The target is a bacterial thioesterase domain-containing protein.

Target sequence: MKKQLLEEHEESLMKNNRFRELLGIQIKEVVEGRAILELPFNENLLQSANMLHGGVLSILVDSVIGTAIRSVLNEKTIAITAEMNINYFRPAMKGTLRAEGKVLNKGNTIAVGTANIYEEDGKIVATGRATYVVKKMPV

Starting minibinder sequence: GTEYIEDAIEALEFMKDNGFSPQTAFRILILAARNSEDEYADEVEDILEEALEEDYSFEELFEALKELLAEAQ

Predicted structure:
């Protein structure tokens, strides 16, 4: 039940996001402190040499870590990206990418998470770490 | 409240222990302070800005924040 509520919440947040529609990012699983997203192949995201633009990988890292962090925030707080690092191991080619994110630390001031991005064959193409500022929404 | 200052110190400890540079850590905390409505957010931001300007080590910033915490209690 808690997993289903987290996934429904994330779907609601992403439903009116034109950027999500442009990229085709799909929510596959959200549990407390962990998330799985997928990015289906989209030829419009390729750069020269038929490789996925590295910036798209950065967006996927930010998205999956943010989703994982929101799963452990209370409903009156938001997370604002403050810093992100990504290491690219190999070019992402055709195929669906799988992003797996997890919370490394969650405090009242910052939250930090990590991500791995995999090709369909299970090989890792990128890793990331991101820091978010935790902000209370005015009531 | 004083809990806000304690939370900032805790975040700073985490970042120090996990390989963040002082420059990166201090800037993250400045962004956090700018997004906080806590009564101490402005003072914490001022301390952090001085820390960047004066090239504080982590230890120097810890001392400054602990001093603020002691004054606030």
């Amino acid at each position: 039940m808690k997993k289903q509520l987290l996934e429904e919440h994330e779907e609601s947040l992403m439903k009116n996001n034109r950027f999500r529609e442009l990229l085709g990012i799909q929510i596959k699983e959200v549990v407390e402190g962990r998330a799985i997203l997928e990015l289906p192949f989209n030829e419009n995201l390729l750069q020269s040499a038929n490789m996925l633009h590295g910036g798209v990988l950065s967006i996927l890292v930010d998205s999956v870590i943010g989703t994982a962090i929101r799963s452990v925030l209370n409903e009156k707080t938001i997370a604002i990206t403050a810093e992100m690092n990504i290491n690219y191991f190999r070019p992402a080619m055709k195929g669906t990418l799988r992003a797996e994110g997890k919370v490394l630390n969650k405090g009242n001031t910052i939250a930090v998470g990590t991500a791995n991005i995999y090709e369909e064959d299970g090989k890792i193409v990128a890793t990331g770490r991101a820091t978010y500022v935790v902000k209370k929404m005015p009531v | 409240g004083t809990e806000y200052i304690e939370d900032a110190i805790e975040a700073l400890e985490f970042m120090k222990d996990n390989g963040f540079s002082p420059q990166t850590a201090f800037r993250i905390l400045i962004l956090a302070a700018r997004n906080s409505e806590d009564e101490y957010a402005d003072e914490v931001e001022d301390i952090l800005e001085e820390a960047l300007e004066e090239d504080y080590s982590f230890e120097e910033l810890f001392e400054a924040l602990k001093e603020l915490l002691a004054e606030a209690q």

All structures and binding outcomes below were computed from models of the target and binder together, and none was measured.

## Mutant 1: F14L

The replacement F14L, in the binder's first helix, was expected to reduce affinity greatly relative to the starting design, which served as the first reference. F14 had rested against L104, N105 and V112 of the target, whereas the leucine mutant could not be placed on the target with confidence. Leucine is also hydrophobic, but it is smaller and has no flat ring, so the result suggested that nonpolar character alone was not enough for this patch.

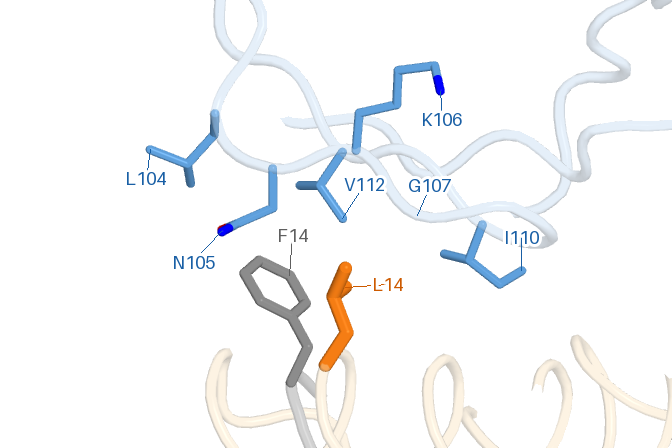
F14L beside target residues L104, N105, I110 and V112, with the old side chain in gray, the new one in orange and the target in blue. Dashes in these pictures mark polar contacts in a single prediction; some don't hold up in repeat predictions, and the text doesn't count them.

## Mutant 2: A11V

A11V, about a turn earlier in the same helix, was computed to be strongly unfavorable. The alanine methyl group had sat against target T109 and I110, and with valine there the model found no reliable binding mode. A snug alanine site may have no room for extra carbons. Valine also branches close to the backbone, which suits a helix less well.

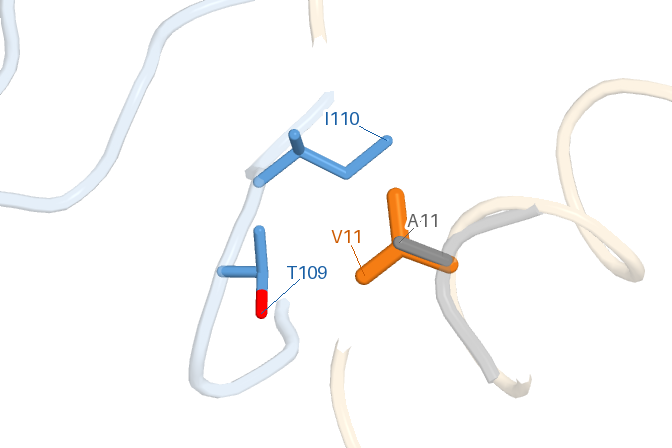
A11V, overlaid on the reference pose, next to target T109 and I110.

## Mutant 3: F20E

With F20E, in the loop after the first helix, the binder was far less likely to bind, by the model. F20 had lain against target R129. A glutamate might seem a natural partner for arginine, yet no convincing complex emerged. Arginine also offers a flat guanidinium group and a short hydrocarbon chain for a ring to lean on, and an exposed charge was probably a poor substitute for that packing.

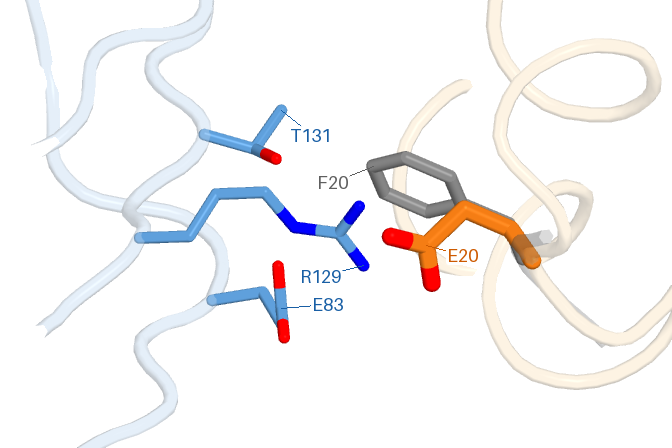
F20E superimposed on the reference pose, with target E83, R129 and T131.

## Mutant 4: F14M

The calculation heavily disfavored F14M. The phenylalanine's contacts with target L104, N105 and V112 gave way to an uncertain arrangement of the two proteins. Methionine reaches farther than leucine, but it is narrow and flexible. Taken together, the two replacements pointed to a need for a broad, rigid side chain at binder position 14.

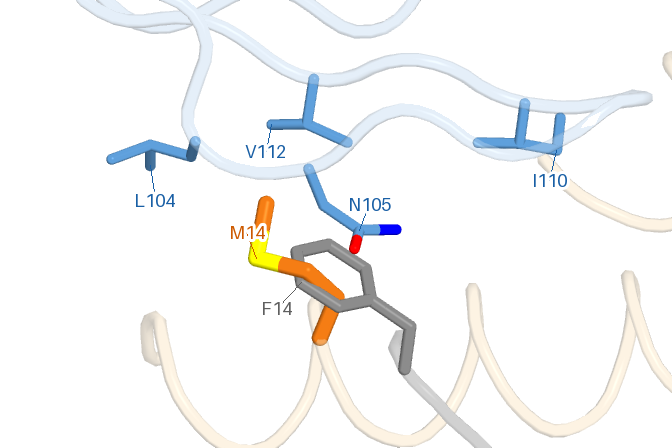
F14M among target residues L104, N105, I110 and V112.

## Mutant 5: L29E

L29E, in the binder's second helix, was expected to reduce affinity sharply. L29 had only grazed target T109, so its direct contact did not explain why the mutant lacked a dependable docking position. The leucine may have helped hold the binder's helices together, or a charge may have been hard to accommodate at the edge of a largely nonpolar contact.

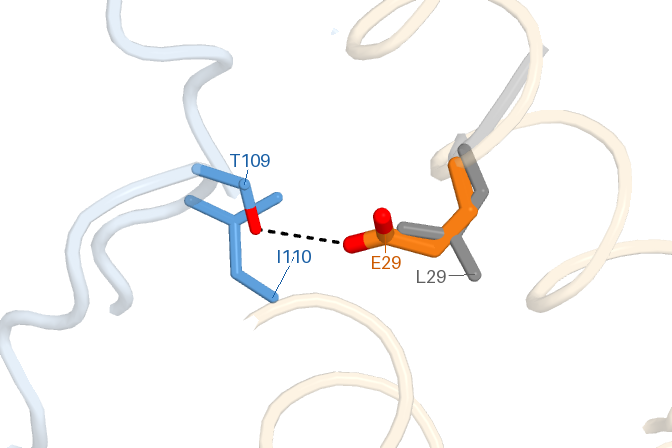
L29E near target T109 and I110.

## Mutant 6: A32F

A32F, also in the second helix, was computed to be highly unfavorable. A32 had made close contact with target V133, and the model could not settle on a complex for the phenylalanine version. A larger hydrophobic group helps only where there is space to receive it. Here the ring probably kept the helix from approaching the target strand.

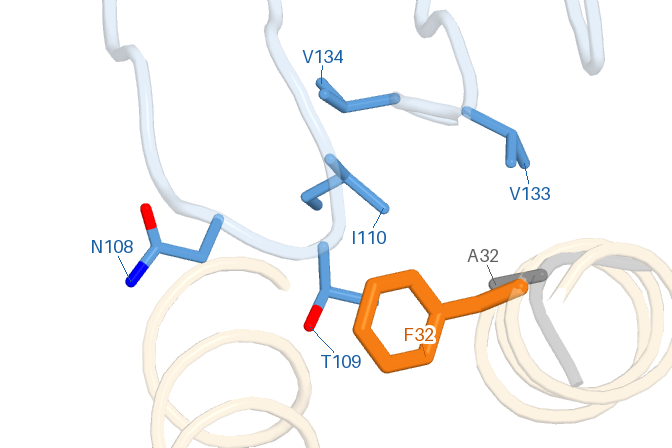
A32F laid over the reference pose, with target T109, I110, V133 and V134.

## Mutant 7: N18S

N18S, late in the first helix, was disfavored by the calculation, though less severely than the preceding mutants. N18 had made only glancing contact with target R129, yet the serine mutant's position on the target was uncertain. So marginal a contact offered little explanation, although the shorter side chain might have given less support to the adjoining binder loop.

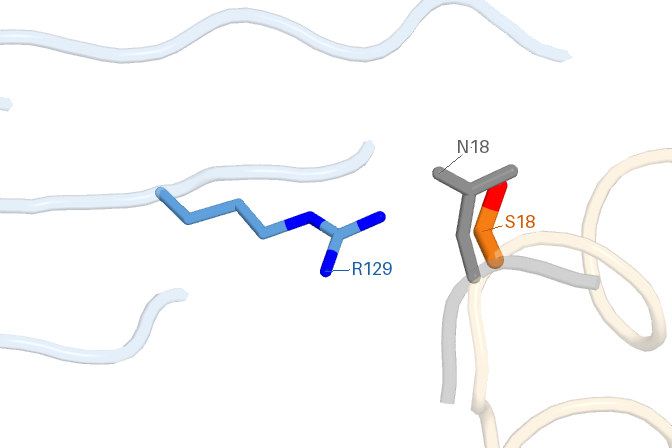
N18S beside target R129.

## Mutant 8: F20I

By the model, F20I made binding much less likely. The loop phenylalanine had leaned on target R129, while isoleucine yielded no trustworthy complex. Because isoleucine is uncharged and hydrophobic, the earlier glutamate result was unlikely to be a matter of charge alone. Both replacements removed the aromatic ring, which appeared to be the important feature.

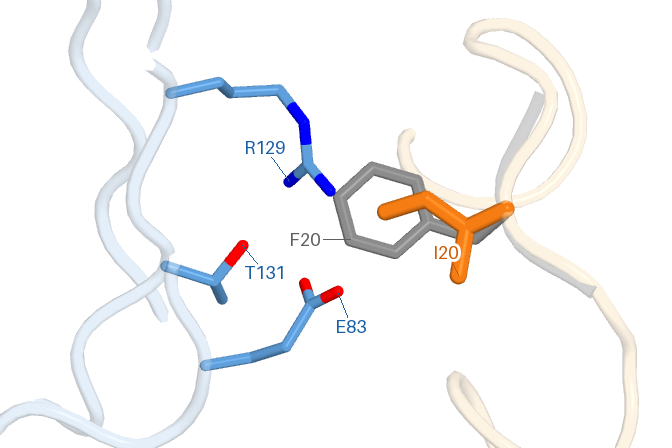
F20I with target E83, R129 and T131 nearby.

## Mutant 9: K16Q

K16Q was expected to leave affinity essentially unchanged. Neither lysine nor glutamine at this first-helix position kept up any contact with the target. Both are long, polar and comfortable in helices, which probably made the exchange easy to tolerate. The replacement was not carried forward.

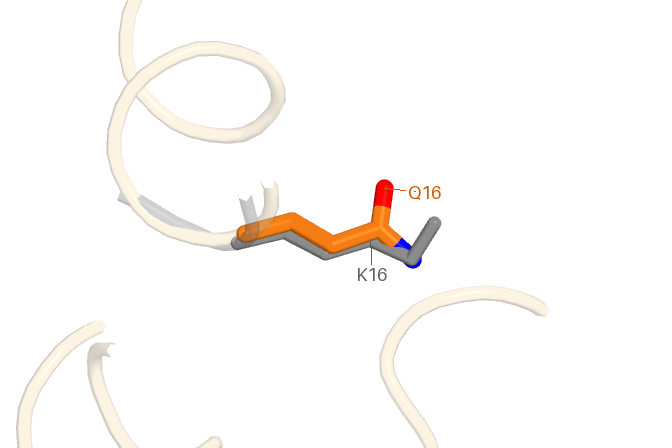
K16Q, with no target residue close enough to be shown.

## Mutant 10: F20Q+I28K

The pair F20Q+I28K was computed to be very unfavorable. In the reference, F20 met target R129, and I28 in the second helix covered target A82 and T131. The double mutant had no well-defined bound position. It both removed the loop's ring and put a charge where a nonpolar side chain had packed, so either replacement could have contributed. The effect of I28K alone remained unknown.

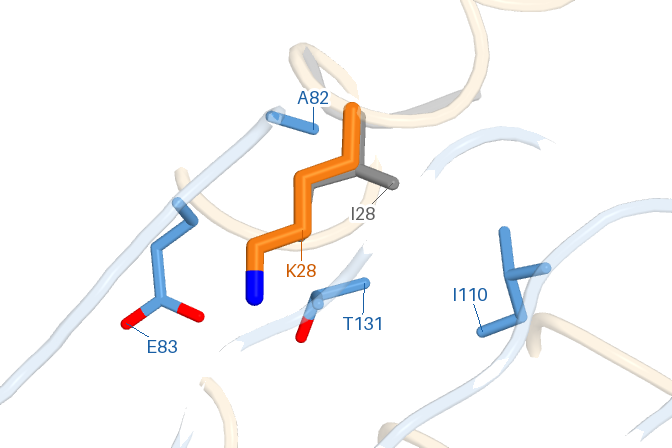
I28K from the double mutant, overlaid on the reference pose, with target A82, E83, I110 and T131.

## Mutant 11: F14W

F14W was expected to enhance affinity. Tryptophan preserved the phenylalanine's contacts with target L104, N105 and V112 and added a hydrogen bond to N105. Its indole ring combines a broad, rigid face with an NH donor, a plausible match for a patch where a polar amide lies among hydrophobic side chains. This agreed with the need for a ring suggested by leucine and methionine. The F14W mutant became the reference.

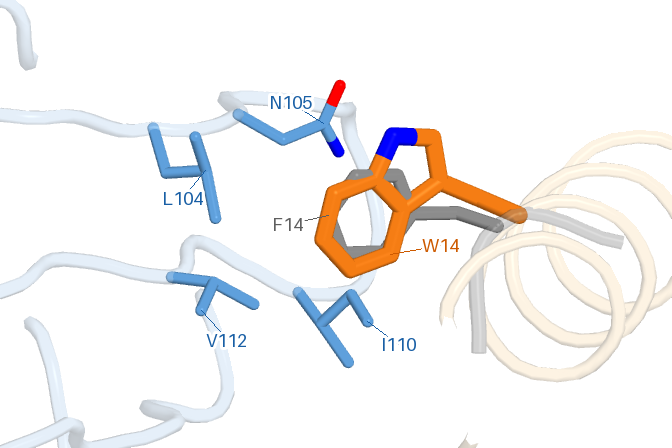
F14W among target residues L104, N105, I110 and V112.

## Mutant 12: D7Y

Added to the new reference, D7Y was strongly disfavored by the calculation. D7, early in the first helix, had nestled against target N108 and formed a backbone hydrogen bond with T109. With tyrosine, no binding mode could be assigned reliably. A short, polar side chain seemed to suit this target loop, where a bulky ring may have prevented a close approach.

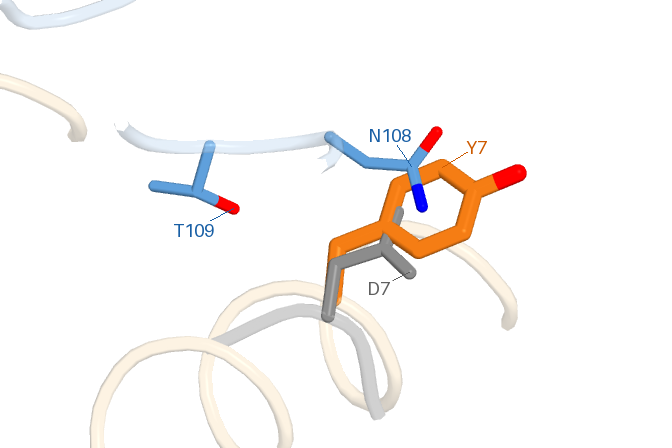
D7Y next to target N108 and T109.

## Mutant 13: A32W

A large reduction in affinity was expected for A32W. The tryptophan still touched target V133, as alanine had, and also reached T109, but binder A11 lost its contact with target I110. The added bulk on the second helix may therefore have levered the first helix out of position. As with phenylalanine at this site, size was the likely problem, and gaining a local contact did not mean a better fit overall.

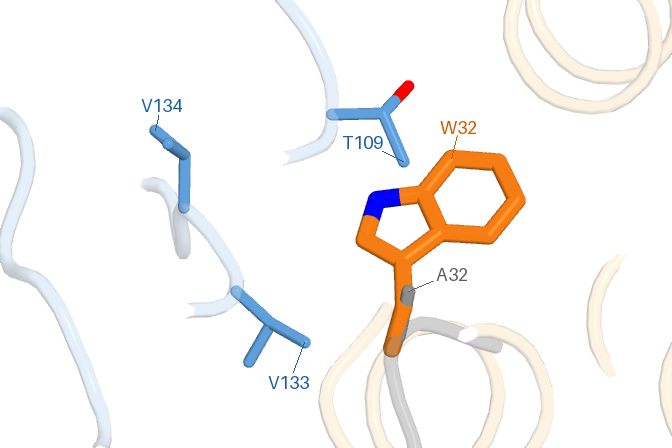
A32W beside target T109, V133 and V134.

## Mutant 14: E13K+L31M

The combination E13K+L31M was computed to be favorable. Position 13, in the first helix, had no lasting contact with the target as either glutamate or lysine. In the second helix, M31 retained the leucine's contacts with target A82 and V133 and extended to I80, while binder N35 ceased to touch I80.

Methionine's longer, flexible chain may have fitted this nonpolar surface more fully. However, the charge reversal at position 13 could have altered helix stability or longer-range electrostatics, and neither replacement was tried alone. Both joined F14W in the reference.

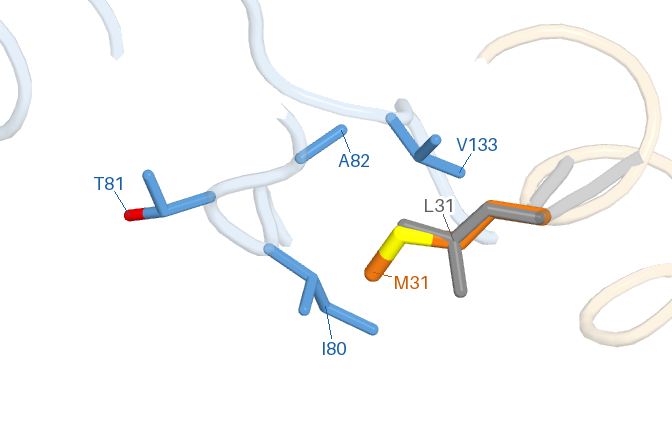
L31M from the double mutant, with target I80, T81, A82 and V133.

## Mutant 15: A11M

A11M left the binder much less likely to bind, according to the model. Alanine's fit against target T109 and I110 was replaced by a complex too uncertain to interpret. Unlike valine, methionine is unbranched and well suited to helices, so limited space was the simplest explanation covering both replacements.

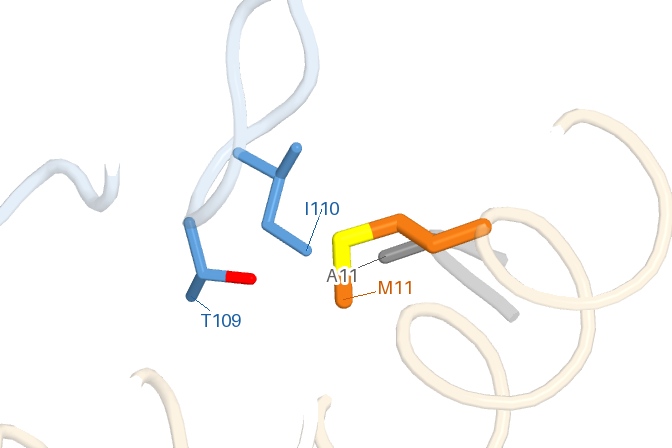
A11M next to target T109 and I110.

## Mutant 16: W14S

The calculation disfavored W14S by a wide margin. In the current reference, W14 lay against target N105 and V112 and hydrogen-bonded to N105, but the serine mutant could not be docked with any certainty. Serine can also donate a hydrogen bond, yet it presumably lacked both the reach and the packing surface of the indole.

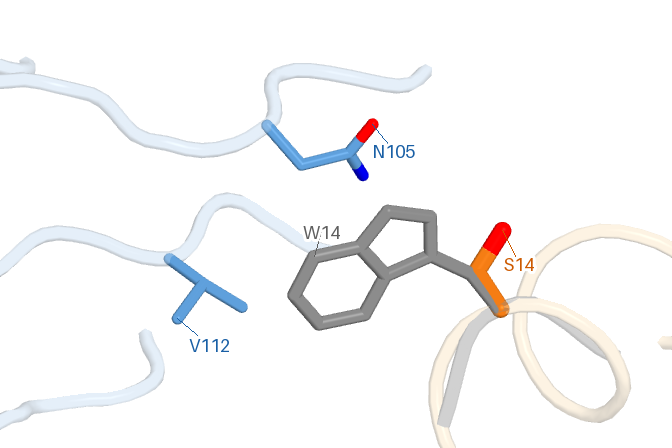
W14S superimposed on the reference pose, with target N105 and V112.

## Mutant 17: F20Y

F20Y made the binder more likely to bind, by the model. Tyrosine maintained the loop's contact with target R129 and gained a hydrogen bond to target T131. Unlike glutamate, isoleucine or glutamine, it kept the aromatic ring, and its hydroxyl probably supplied the new bond without disturbing the packing. The replacement was carried forward.

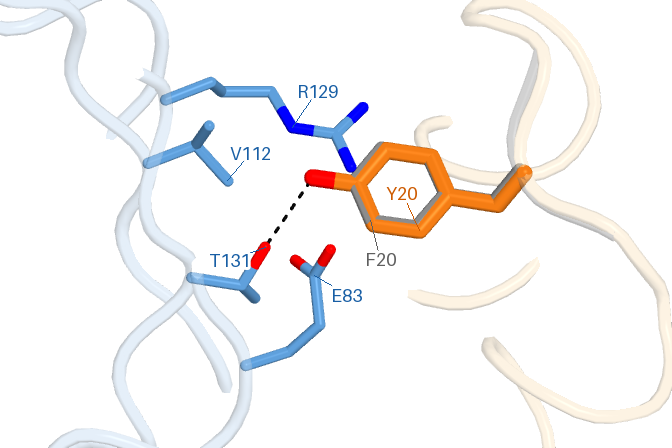
F20Y with target E83, V112, R129 and T131.

## The final design

The best design overall carried E13K+F14W+F20Y+L31M, which together were expected to enhance affinity greatly over the starting design.

Final sequence: GTEYIEDAIEALKWMKDNGYSPQTAFRILIMAARNSEDEYADEVEDILEEALEEDYSFEELFEALKELLAEAQ

Its complex was modeled with confidence. Along the binder's first helix, D7 hydrogen-bonded to target N108 and made a backbone hydrogen bond with T109, A11 fitted against T109 and I110, W14 engaged N105 and V112, and M15 touched I110. From the loop, Y20 bridged target R129 and T131. Along the second helix, T24 met target E83, I28 covered A82, E83 and T131, and M31 spanned I80, A82 and V133. Binder A32 also sat against V133, and N35 hydrogen-bonded to target K135.

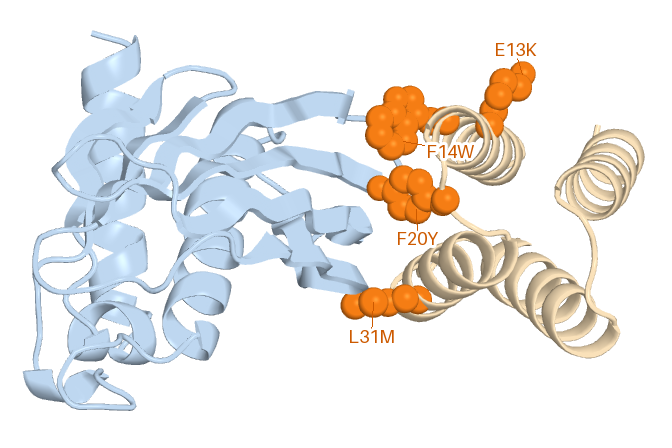
The whole final complex, with the target in pale blue, the binder in pale orange and the side chains that differ from the start as orange spheres.

## What the predictions favored

The predictions favored aromatic side chains at binder positions 14 and 20, especially ones that could also form a hydrogen bond: tryptophan facing target N105 and V112, and tyrosine facing R129 and T131. They favored alanine at positions 11 and 32, where the helices lay close to target T109, I110 and V133, and aspartate over tyrosine at position 7, beside the target's N108 loop.

Nonpolar side chains at binder positions 15, 28 and 31 covered the surface around target I80, A82, I110 and V133, with N35 providing a polar contact to K135. The evidence here was less direct, since methionine at 31 was favored only together with E13K, position 28 was never changed alone, and positions 15 and 35 were not varied.

The changes to avoid, by the model, were removing either aromatic ring, enlarging either alanine, putting a bulky ring at position 7, and making the replacements L29E or N18S, even though those two residues hardly met the target.